# A minibinder against TnpV

The target is the TnpV protein from Coriobacteriia: MAVLKQPYTGVRGMRYQFMLDNLPEKVAELKASGETESYLEQIETAYRNRISELTPGCMKSCGATPELRSSDLPSFIKKANSAEAMATEIAIKEIIEAM

The starting design is a minibinder of 68 residues: SLAERRARLARELRPVIASYVADLRRLRASGAPDAEEKYELLLNFLHLQARASPVYRRVFEEESARAQ

The site on TnpV is helical. It includes a polar stretch around N49, S52 and E53, and a hydrophobic patch of L73, F76, I77 and A80 flanked by the charged R69 and E84. The binder's first helix reaches the polar stretch and target R69, while its second lies along the patch.

All structures and changes in binding described here come from computation, not experiment. Each variant is built on the current lead, the best design so far, and compared with it. Residues below belong to the binder unless assigned to the target.

## Around target N49 and E84

The first variant carries V55→H in helix 3, where valine only grazes target N49. It ranks lower than the starting design, which remains the lead. No reliable bound arrangement emerges, so contacts cannot explain the loss.

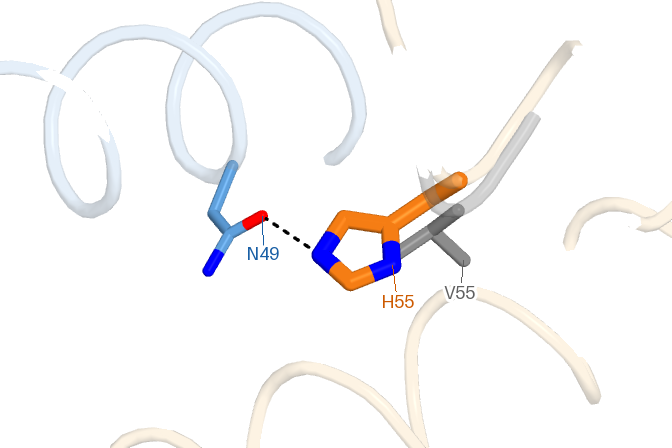
V55→H beside target N49, with the old side chain in gray, the new one in orange and the target's residues in blue. Only one of the repeated predictions is pictured each time, with dashes for its possible hydrogen bonds; a bond that most other predictions lack is treated as absent in the text.

In helix 2, Q49→R replaces a glutamine that hydrogen-bonds to target E84. Predicted binding is much stronger, and the variant becomes the current lead. The arginine forms a salt bridge with target E84 and a hydrogen bond to the backbone of target A80. Its long side chain and positive guanidinium group probably let it serve both the carboxylate and the backbone carbonyl.

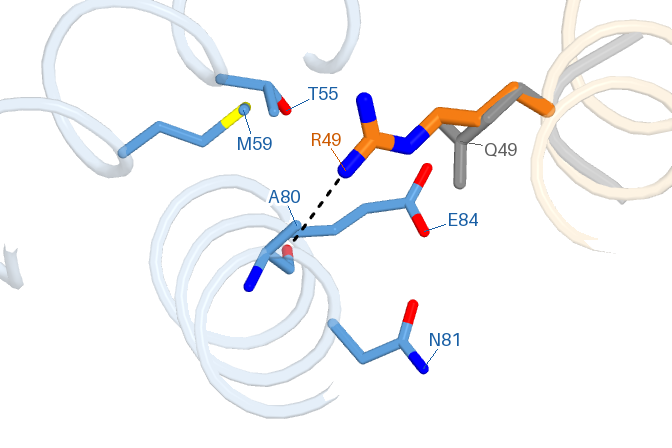
Q49→R with target T55, M59, A80, N81 and E84.

V55→Y puts an aromatic ring in place of the valine that brushes target N49. This variant ranks far lower. The tyrosine packs against that asparagine, but binder R49 loses its hydrogen bond to target A80. Extra bulk here may shift the binder enough to disturb a more valuable contact.

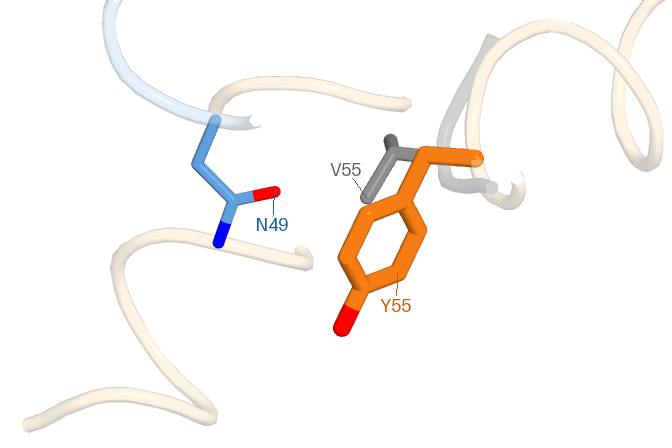
V55→Y beside target N49.

The next variant pairs L13→I, at a helix 1 position without steady target contact, with R49→A, at the arginine that engages target A80 and E84. Predicted affinity is much lower, and the complex cannot be modelled with confidence. Alanine's inability to form the salt bridge is a likely cause, although the two substitutions are not tested separately.

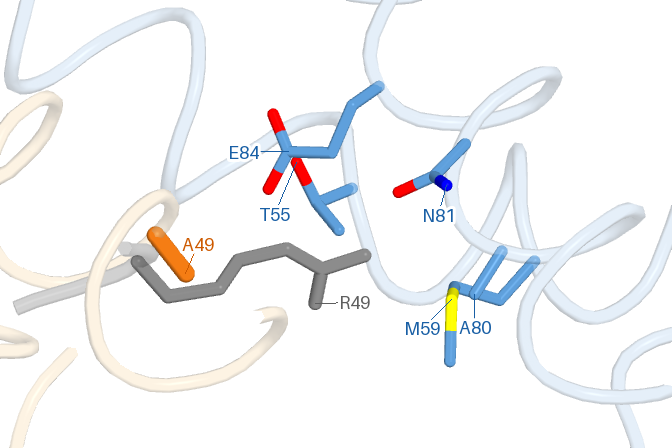
R49→A with target T55, M59, A80, N81 and E84.

R49→E reverses the charge of the same partner of target A80 and E84. The substitution is predicted to be very harmful. No dependable pose is found, plausibly because a carboxylate would now face the like charge of target E84.

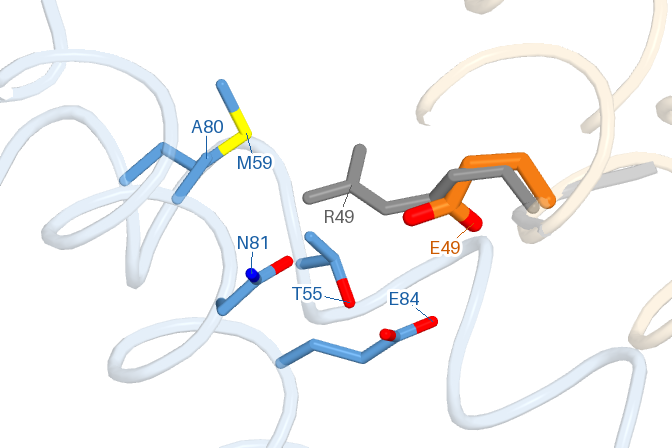
R49→E, laid onto the lead's pose, with target T55, M59, A80, N81 and E84.

## Along the first helix

D23→Q neutralizes an aspartate that forms a salt bridge with target R69, and comes with V55→H at the fringe near target N49. The pair ranks far lower and has no convincing bound structure. Loss of the ion pair may contribute, but V55→H was unfavorable alone in the starting design, so the blame cannot be assigned to position 23 only.

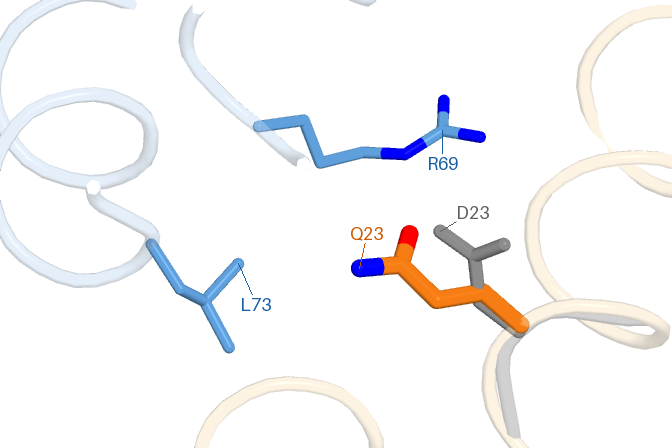
D23→Q, overlaid on the lead's pose, with target R69 and L73.

L9→R replaces a leucine that rests against target N49, S52 and E53. Predicted binding is much weaker. The arginine merely skims target S52 and forms no salt bridge with target E53. Binder S53 also loses its hydrogen bond to target S52, and R5 no longer lies near target R50. Despite its polar surroundings, position 9 seems to need compact packing more than charge.

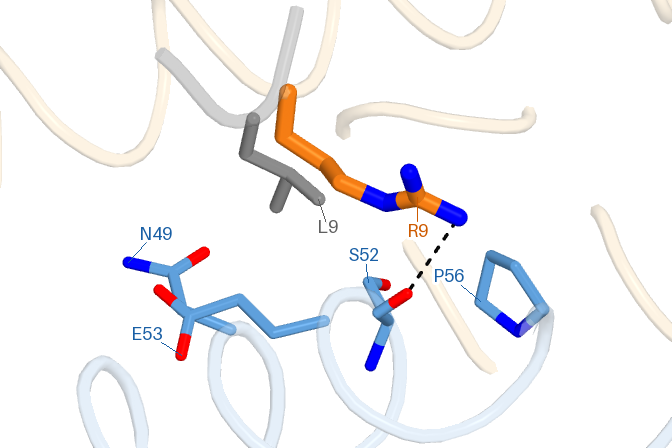
L9→R with target N49, S52, E53 and P56.

L2→E changes a leucine in light contact with target T45 and N49, while Y56→F changes a helix 3 residue with no steady target contact. Predicted affinity is higher, and both substitutions are carried forward. E2 hydrogen-bonds to target N49, F56 still has no steady partner, and L42 now packs against target L73. A carboxylate suits the asparagine's amide, but an indirect contribution from F56 is also possible.

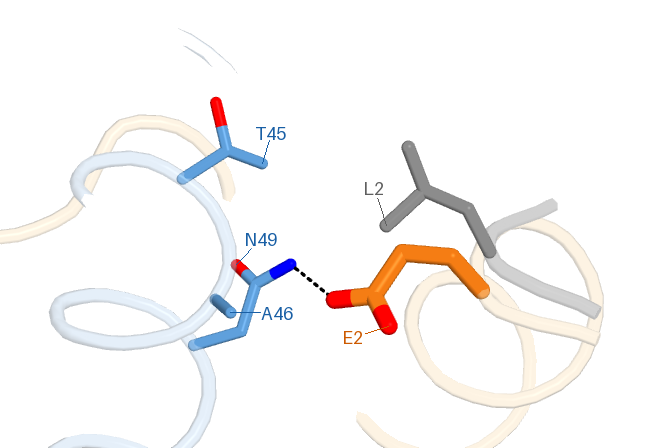
L2→E with target T45, A46 and N49.

## Around target R69 and F76

Y20→S removes a helix 1 ring that lies against target R69 and F76. It is combined with S53→P, at the loop serine that hydrogen-bonds to target S52. The variant ranks far below the current lead, and its placement on the target is uncertain. Either substitution could be responsible, since serine cannot supply the ring's packing, and proline lacks a hydroxyl and constrains the backbone.

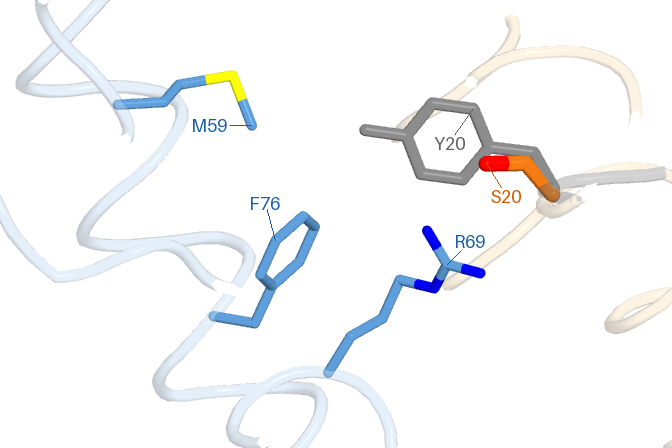
Y20→S, superposed on the lead's pose, with target M59, R69 and F76.

Y20→W enlarges the ring that meets target R69 and F76. Predicted binding is much weaker. Tryptophan keeps both partners and adds target M59, while L9 gains packing with target N49 and D23 with target R69. However, E2 loses its hydrogen bond to target N49, and L42 and F45 lose their packing against target L73 and F76, respectively. The larger ring appears to be accommodated at the expense of the fit elsewhere.

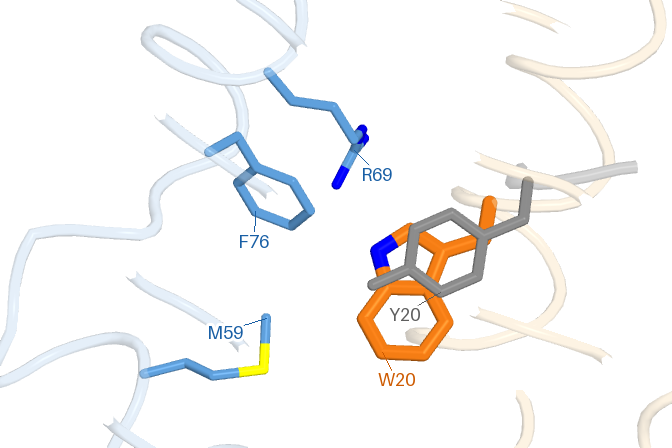
Y20→W with target M59, R69 and F76.

In helix 2, L42→Y replaces the leucine lying against target L73. The change is predicted to be very harmful. Tyrosine retains that contact and hydrogen-bonds to target R69, and neighboring L41 now reaches target P74 and I77. Yet Y20 parts from target F76, and R49 loses its bond to the backbone of target A80. The contacts gained are apparently worth less than those displaced.

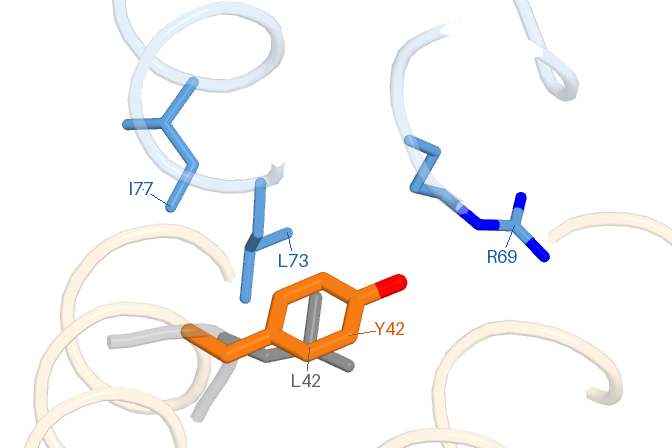
L42→Y with target R69, L73 and I77.

Y20→L offers target R69 and F76 an aliphatic side chain in place of the tyrosine. Predicted affinity is far lower. Leucine holds on to target R69 but not target F76, although L9 gains contact with target N49. Taken with the tryptophan variant, this suggests that the position depends on tyrosine's size and shape, and that hydrophobicity alone is insufficient.

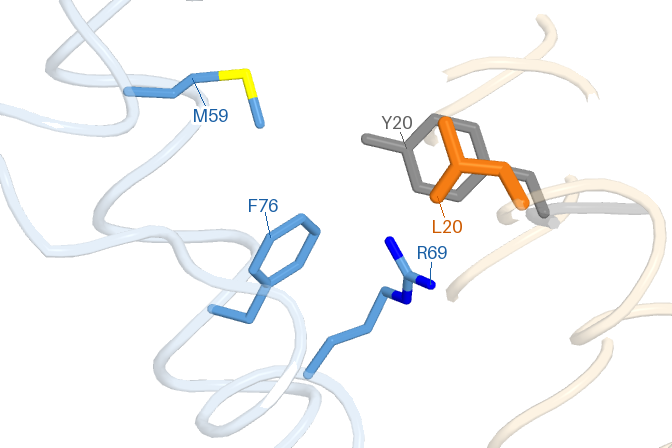
Y20→L with target M59, R69 and F76.

D23→W exchanges the salt-bridge partner of target R69 for a large neutral ring. The variant ranks far lower, with no well-defined binding mode. Tryptophan can stack against arginine, but here that possibility seems not to compensate for the missing charge and added bulk.

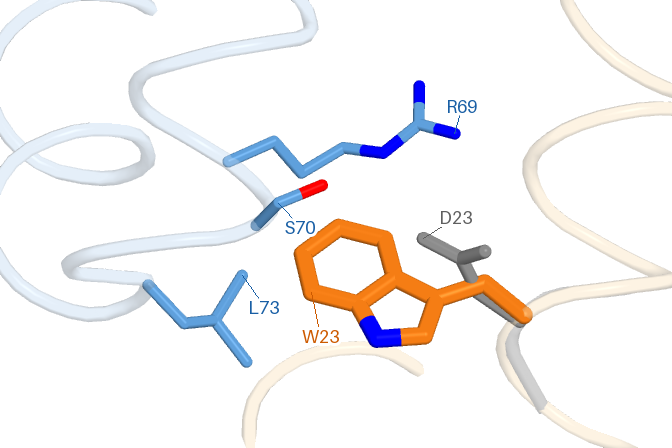
D23→W, laid onto the lead's pose, with target R69, S70 and L73.

## Against target S52 and E53

L9→V shortens the leucine that, in the current lead, sits against target S52 and E53. Predicted binding is stronger, and this variant takes the lead. Valine keeps both contacts while its neighbors gain others: E2 packs against target A46, R5 meets target N49, and R8 forms a salt bridge with target E53. The smaller side chain probably lets helix 1 settle more closely on the target.

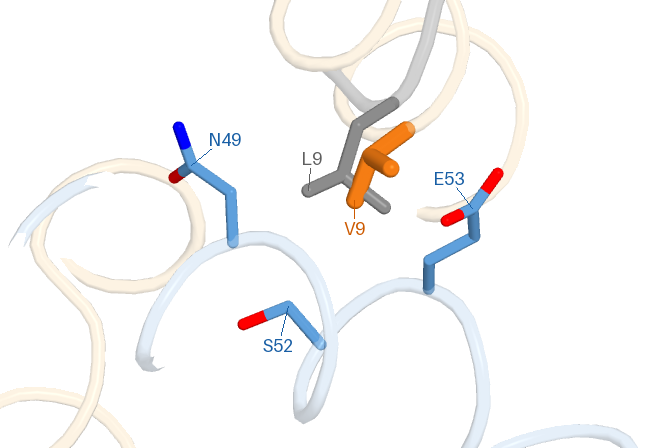
L9→V with target N49, S52 and E53.

V9→R puts a long, charged side chain where valine meets target S52 and E53. It ranks far lower. The arginine makes only glancing contact with target N49 and S52. E2 loses its packing against target A46, and R5 neither packs against target E53 nor lies near target R50. As before, arginine seems too large to let the helix sit close.

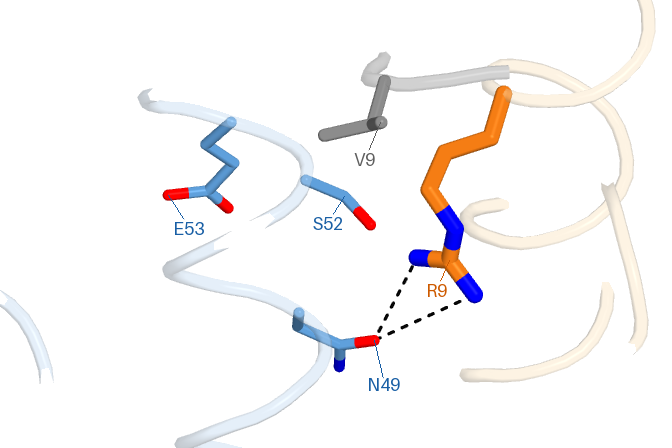
V9→R with target N49, S52 and E53.

## The hydrophobic patch and target E84

F45→Y adds a hydroxyl to the helix 2 ring covering target F76, I77 and A80, while R49→L replaces the arginine bonded to target A80 and E84. Predicted affinity is lower. Y45 keeps target I77 and A80 but loses target F76, and L49 scarcely reaches target E84. Both reduced packing and the missing polar bonds may matter, and their shares cannot be separated.

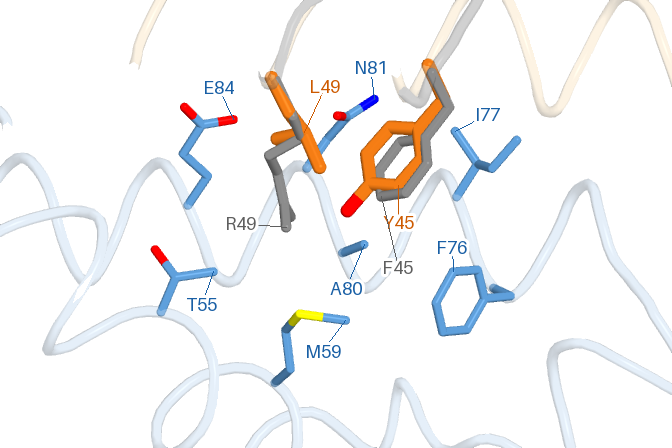
F45→Y and R49→L with target T55, M59, F76, I77, A80, N81 and E84.

R49→Y places an aromatic side chain at the position linking target A80 and E84. Predicted binding is much weaker. Tyrosine preserves a hydrogen bond to the backbone of target A80 and packs against target T55 and E84, but forms no salt bridge. This points to positive charge as a major part of arginine's contribution.

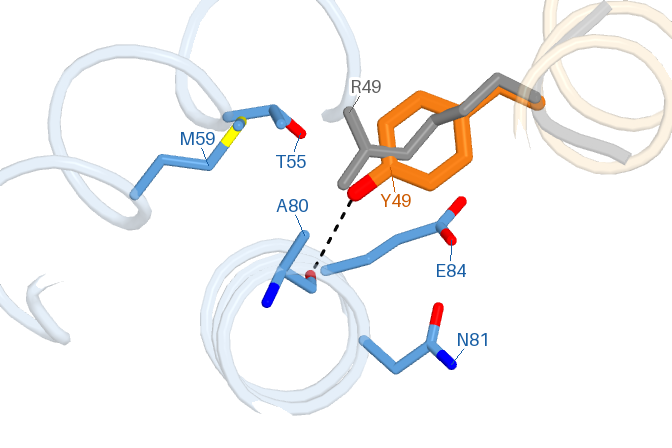
R49→Y with target T55, M59, A80, N81 and E84.

## The interface as a whole

The best design carries L2→E, L9→V, Q49→R and Y56→F. It ranks far higher than the starting design, and its interface is predicted with confidence.

Its sequence is: SEAERRARVARELRPVIASYVADLRRLRASGAPDAEEKYELLLNFLHLRARASPVFRRVFEEESARAQ

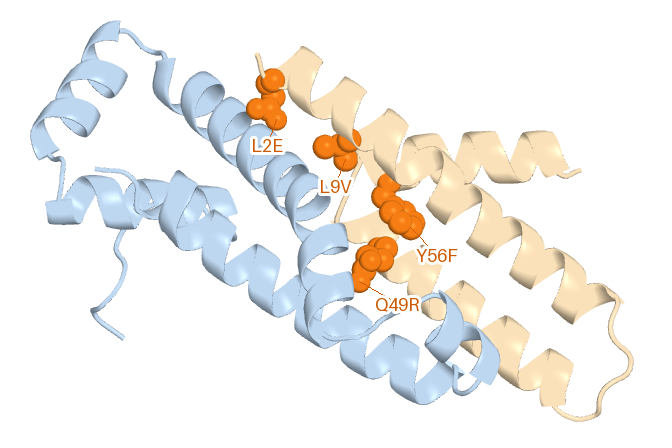
The final complex, with the target in pale blue, the binder in pale orange and the side chains that differ from the start as orange spheres.

The predictions favor a binder that pairs with the charges on both sides of the target's hydrophobic patch: arginine at position 49 for target E84 and the backbone of target A80, and aspartate at 23 for target R69. Between them, they favor tyrosine at 20 against target R69 and F76, and leucine at 42 against target L73. Phenylalanine at 45 covers the rest of the patch, though it is never varied alone.

At the polar stretch, the predictions favor a small hydrophobic valine at position 9, with R5 and R8 pairing with target E53. Glutamate at 2 bonds to target N49, but its benefit is seen only together with F56. The substitutions to avoid are neutral or acidic residues at 49, arginine at 9, loss of the acid at 23, larger or smaller side chains at 20, and rings at 42 or 55. Added bulk often makes new local contacts on this target while predicted binding weakens.